A phenylalanine sits among arginines on a strand of single-stranded DNA-binding protein from Actinomycetota, offering an aromatic ring in a positively charged neighborhood. This protein is our target, and the starting design is an 88-residue minibinder that lays its third strand alongside that stretch.

Target sequence: MATQGKVDGDAKLANEVRLIGRISQEPESRELPSGDTIWTFRVVVPRAPAAVRPHQSVDALECVVWSGRLKRFVRTWHAGDVVEVSGQLRRRFYRAGGAAVSRVEVEVSSGRVIRRATSG

Starting binder: MKKVYKNYIVGTEYQGLKLRIRISISKDSKGKLSFELTVPLVLVDERFEKIANEFAEKMAKAKSFEEMEKIAEEYKEKFNEYLKEEFQ

Predicted starting complex, target first:
Amino acid sequence: MATQGKVDGDAKLANEVRLIGRISQEPESRELPSGDTIWTFRVVVPRAPAAVRPHQSVDALECVVWSGRLKRFVRTWHAGDVVEVSGQLRRRFYRAGGAAVSRVEVEVSSGRVIRRATSG
Amino acid sequence: MKKVYKNYIVGTEYQGLKLRIRISISKDSKGKLSFELTVPLVLVDERFEKIANEFAEKMAKAKSFEEMEKIAEEYKEKFNEYLKEEFQ
Repeated sequence: MATQGKVDGDAKLANEVRLIGRISQEPESRELPSGDTIWTFRVVVPRAPAAVRPHQSVDALECVVWSGRLKRFVRTWHAGDVVEVSGQLRRRFYRAGGAAVSRVEVEVSSGRVIRRATSG
Repeated sequence: MKKVYKNYIVGTEYQGLKLRIRISISKDSKGKLSFELTVPLVLVDERFEKIANEFAEKMAKAKSFEEMEKIAEEYKEKFNEYLKEEFQ
């Protein structure tokens, strides 16, 4: 092993998220200022019992889809579907109400429906 | 009014991981100004946070698209310097 202490790059950087959960509301499309269309949805994942708090038994994670191929699949997804998504966390800064705000979202790189909602 | 949009991208590749910072600015047909800065979450150290928060505060106060362009070009350079120094 090289003694390159300055190669802290050998410390592995990682930004990988895998979620299995229920879509809480219909996926929606949104047009960006560039004219590009993206799709967004929220995946709800149950918390482990030790992490459950009053009024907080689940985590809700915002997901964004940029890929044209994935958009075609996401258009067929519905609230209540159980899906598996993988992607990376992105932090987005933008203007809201005259002030700067930021949010963390999952930029989806892959996904699939595990189980369709039974109603509909 | 005419819709305008500009996109500024800086990035590097570090051990196969693409680290890309995107600045988008726009003025819609009603004259509404918008900006967006999108970053990989791995960029979370104190130095980056200072640059990003300064950028966001300046952009939130910008009163024209031309002012946003000036801020975007300045901060594209600052983000590029950050990436080169931290992830060469």

Every structure and binding outcome here is a prediction, with no measurement behind it. Each mutant edits the current lead, the best binder so far.

## Mutant 1: E49Q

E49Q comes out behind the starting design in the prediction. Glu49, on the binder's first helix, forms a salt bridge with target Arg91. Glutamine has a similar shape but no charge, so losing that attraction is a plausible cause, though the mutant's pose is too uncertain to tell.

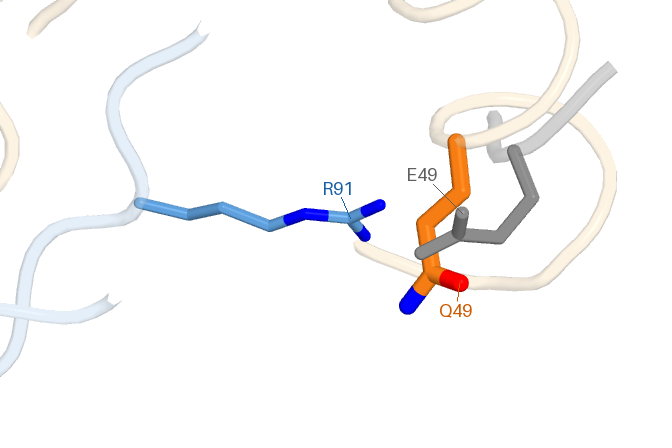
E49Q laid onto the earlier design's pose, with the old side chain gray, the new one orange and target Arg91 blue. Each close-up shows one of several predicted models, with close polar atoms joined by dashes; only those that persist from model to model count as bonds in the text.

## Mutant 2: T38D

T38D is predicted to be very helpful and becomes the current lead. Thr38, on the binder's third strand, rests against target Arg90. Aspartate keeps that contact and adds a salt bridge and a backbone hydrogen bond, while binder Arg20 gains its own backbone hydrogen bond to the same arginine. These gains apparently outweigh two close approaches of like charges: binder Asp38 to target Glu107, and binder Arg20 to target Arg90.

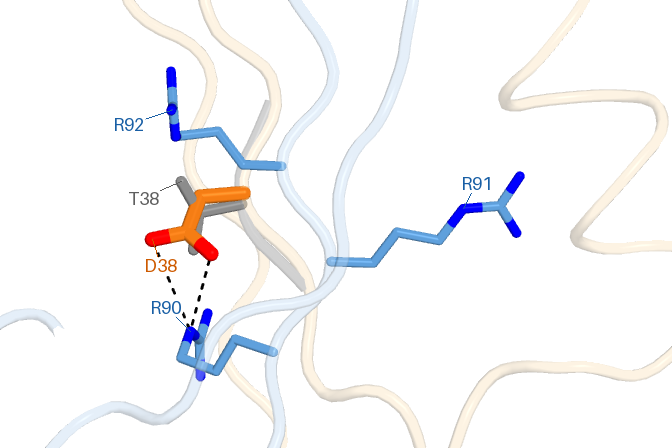
T38D beside target Arg90, Arg91 and Arg92.

## Mutant 3: L37I

L37I falls far behind in the prediction. Binder Leu37 pairs its backbone with target Phe93 and also packs against it. Isoleucine branches closer to the backbone, which may spoil that fit, but there is no reliable pose to check.

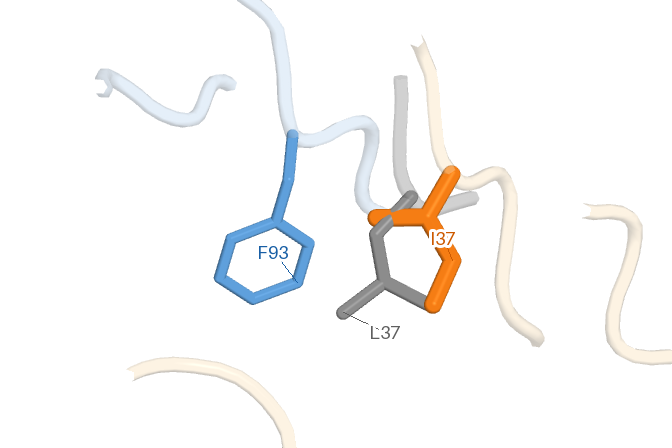
L37I next to target Phe93.

## Mutant 4: D38K and F87N

Together, D38K and F87N are predicted to be very harmful. Lysine reverses the charge facing target Arg90, while asparagine replaces a ring on the binder's second helix that touches target Leu13. Either could hurt, and the mutant cannot be placed with enough confidence to say more.

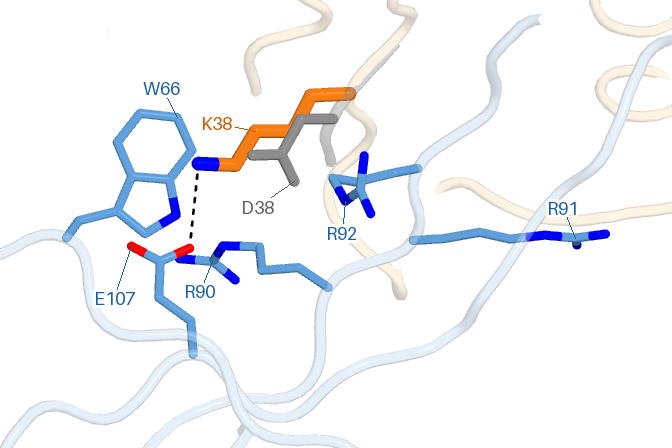
D38K among target Trp66, Arg90, Arg91, Arg92 and Glu107.

## Mutant 5: D38S and V44M

D38S with V44M comes out ahead in the prediction, and both edits enter the current lead. Binder Ser38 gives up the salt bridge but hydrogen-bonds to target Arg90, without putting a negative charge near target Glu107. In a binder loop, Val44 has no steady partner, whereas the longer Met44 reaches target Arg91 and Phe93.

Elsewhere, binder Lys3 gains a salt bridge with target Glu31. Less repulsion and more packing could both contribute, so neither edit gets sole credit.

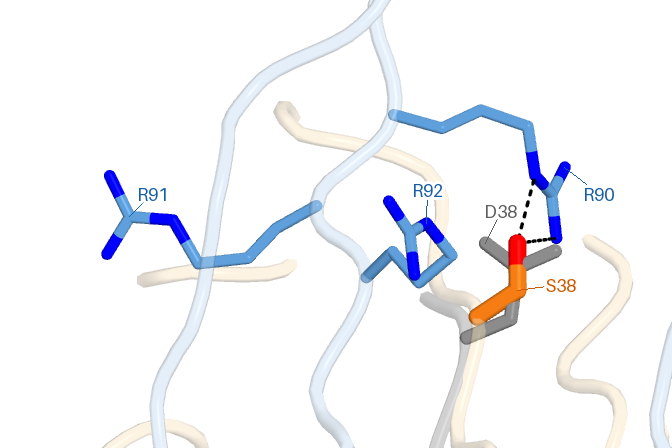
D38S with target Arg90, Arg91 and Arg92.

## Mutant 6: S24T

S24T is predicted to be harmless but no improvement, and is not kept. Ser24, on the binder's second strand, lies against target Pro33 and Ser34, while threonine only grazes the proline. Binder Tyr5 picks up a contact with that proline as other small contacts fade, perhaps evening things out.

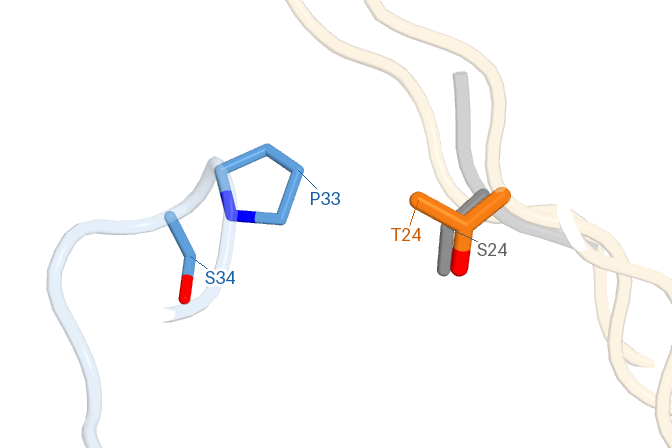
S24T near target Pro33 and Ser34.

## Mutant 7: F35W and F87Y

The prediction puts F35W plus F87Y behind the current lead. On the binder's third strand, Phe35 covers target Phe93, Tyr94 and Arg95, and tryptophan extends to Ala100 too. Binder Tyr87 keeps the contact with target Leu13. However, binder Met44 loses target Phe93, and the salt bridge from binder Arg22 to target Glu107 disappears, suggesting that added bulk shifts the interface.

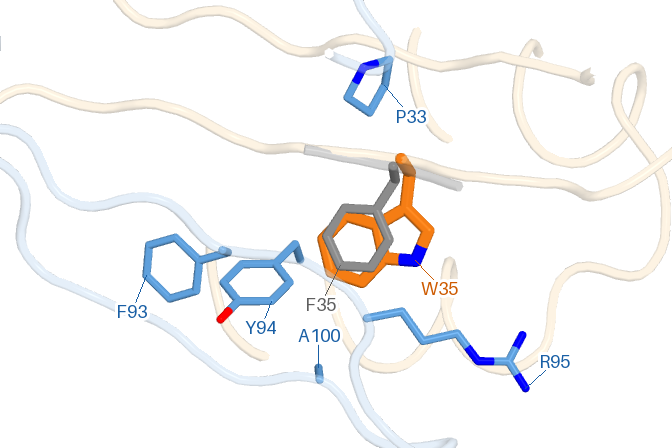
F35W with target Pro33, Phe93, Tyr94, Arg95 and Ala100.

## Mutant 8: E57V

E57V comes out level in the prediction, so the current lead stands. Both glutamate and valine at this position on the binder's first helix merely brush target Ala100, which may be why such different chemistry matters so little.

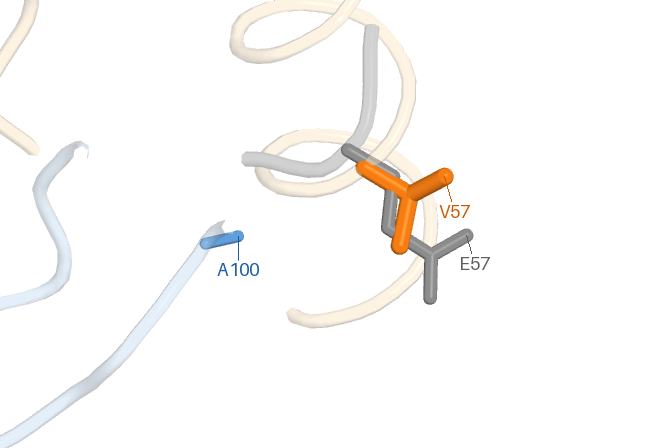
E57V near target Ala100.

## Mutant 9: F35W and E36H

Combining F35W with E36H is predicted to be very harmful. Binder Trp35 again reaches target Ala100. Next door, binder Glu36 touches target Pro33 and Arg92, but histidine retains only the arginine, and binder Arg22 again loses its salt bridge. Removing a negative charge beside an arginine-rich strand may add to any cost of the larger ring.

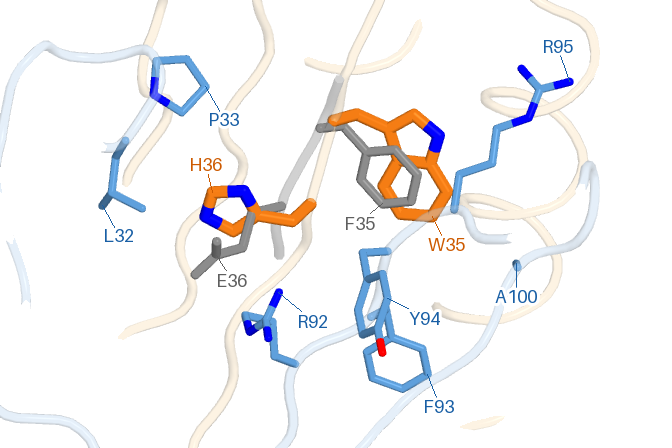
F35W and E36H with target residues including Pro33, Arg92, Phe93 and Ala100.

## Mutant 10: Y5H and A56V

Y5H with A56V lands far behind in the prediction. Tyr5, on the binder's first strand, contacts target Ser34 and Gly35, while the smaller histidine reaches only the serine. On the first helix, valine keeps Ala56's contact with target Phe93 and adds target Ala100. Binder Lys3 loses its salt bridge as binder Arg20 gains one, and these mixed changes do not single out either edit.

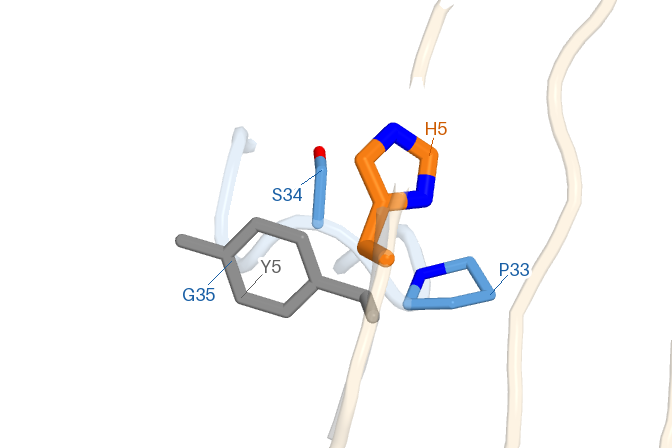
Y5H beside target Pro33, Ser34 and Gly35.

## Mutant 11: Y5H and F35W

Pairing Y5H with F35W is predicted to be very harmful. Binder His5 again misses target Gly35, and binder Trp35 adds target Ala100. As in the previous mutant, binder Lys3 loses its bridge to target Glu31 and binder Asn7 its packing against target Ser34. The tyrosine may help seat this end of the binder.

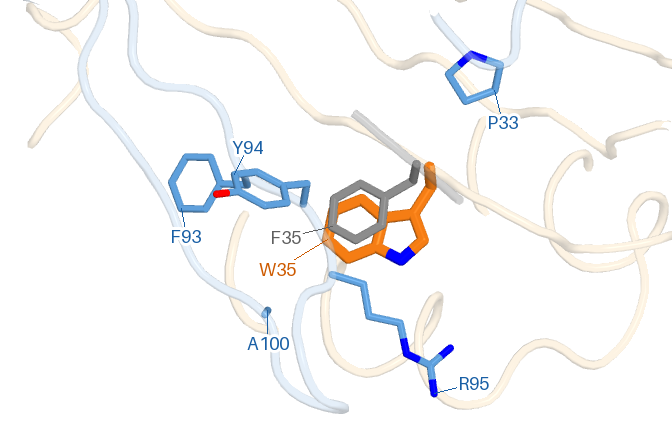
F35W in this double mutant, near target Pro33, Phe93, Tyr94, Arg95 and Ala100.

## Mutant 12: L33F and S38R

L33F and S38R together come out far behind in the prediction. Binder position 33 keeps its backbone hydrogen bond to target Arg95. Binder Arg38 reaches target Trp66 and Arg92 and forms a salt bridge with target Glu105, but loses serine's side-chain hydrogen bond to target Arg90. A long, positive residue may suit these arginines poorly despite its new contacts, although L33F could share the blame.

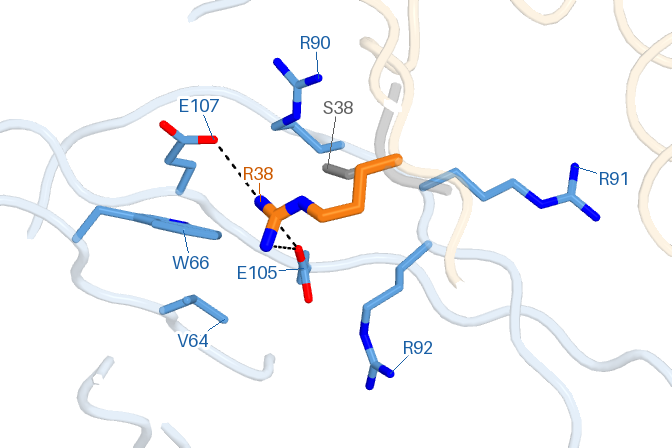
S38R among target residues including Trp66, Arg90, Arg92 and Glu105.

## Mutant 13: A56V

A56V alone is predicted to be very harmful. Binder Ala56 sits against target Phe93, and valine also touches target Ala100. Yet binder Phe35 loses target Phe93, binder Leu33 loses its hydrogen bond to target Arg95, and binder Arg22 loses its salt bridge. There seems to be no room for two more methyl groups beside the target's ring.

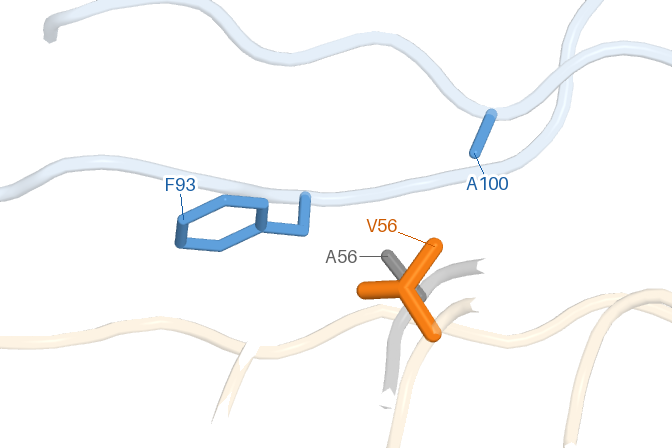
A56V with target Phe93 and Ala100.

## Mutant 14: F35W

By itself, F35W comes out behind in the prediction. It adds the contact with target Ala100, but the links from binder Arg22 to target Glu107 and from binder Leu33 to target Arg95 break. That salt bridge vanishes in every mutant carrying Trp35, suggesting that the larger ring nudges the partners out of alignment.

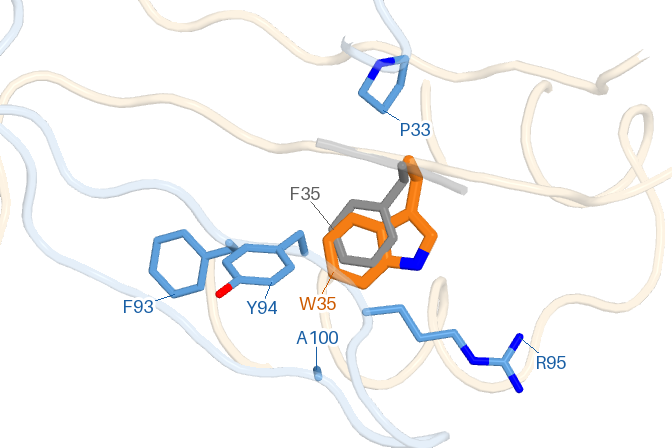
F35W alone, beside target Pro33, Phe93, Tyr94, Arg95 and Ala100.

## Mutant 15: K6R

K6R is predicted to be harmless, with no gain to carry forward. The edit preserves the charge on the binder's first strand, and neither side chain makes lasting contact with the target.

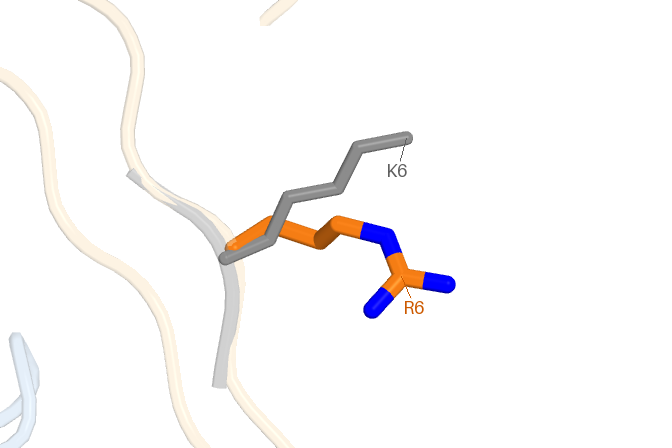
K6R, with no target residue close enough to draw.

## Mutant 16: E49Q and N53T

E49Q with N53T roughly ties the current lead in the prediction and is not kept. Binder Glu49 and Asn53 only skim target Arg91 and Phe93, respectively, and their replacements have no steady contacts. Unlike in the starting design, Glu49 has no salt bridge to lose, which may explain why E49Q is now tolerated, though N53T could also play a part.

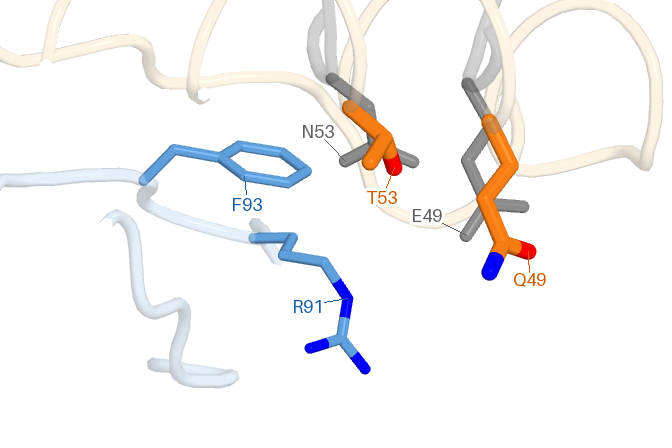
E49Q and N53T near target Arg91 and Phe93.

## Mutant 17: F35L and E36D

F35L plus E36D is predicted to be harmless, leaving the current lead unchanged. Binder Leu35 makes only glancing contact with target Phe93, Tyr94 and Arg95, and binder Ala60 loses its hydrogen bond to that arginine. Binder Asp36 trades contact with target Pro33 for a salt bridge with target Arg92, possibly offsetting the looser packing.

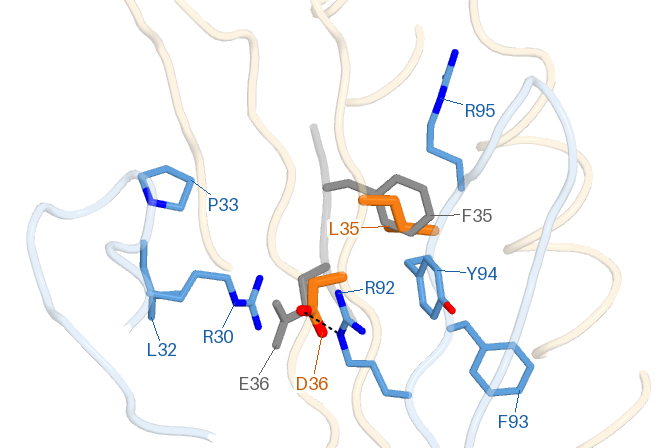
F35L and E36D with target residues including Pro33, Arg92, Phe93, Tyr94 and Arg95.

## What this target wants

The best design is mutant 5, which differs from the start by T38S and V44M. It comes out far ahead of the start in the prediction, with a confidently modelled interface.

Final binder: MKKVYKNYIVGTEYQGLKLRIRISISKDSKGKLSFELSVPLVLMDERFEKIANEFAEKMAKAKSFEEMEKIAEEYKEKFNEYLKEEFQ

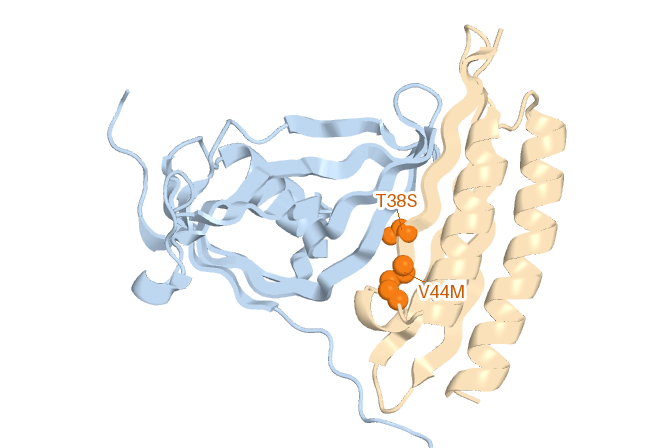
The final complex, with the target pale blue, the binder pale orange and side chains that differ from the start as orange spheres.

The predictions favor a binder that pairs backbones with the target, joining its Leu37, Val39 and Leu41 to target Phe93, Arg91 and Leu89. Around target Phe93 they favor a closely fitted hydrophobic cluster of binder Phe35, Leu37, Met44 and a small Ala56. Isoleucine at 37, valine at 56 and tryptophan at 35 are each predicted to be harmful.

Facing target Arg90, the preference at binder position 38 is for a short hydrogen-bonding side chain: aspartate, or serine together with Met44. The predictions also lean toward an acidic residue at binder position 36 and tyrosine at 5, and away from lysine or arginine at 38, though that evidence comes from paired edits. Peripheral binder positions such as 6 and 57 tolerate the changes tried. In the center, the thing to avoid is extra bulk that gains one contact while displacing others.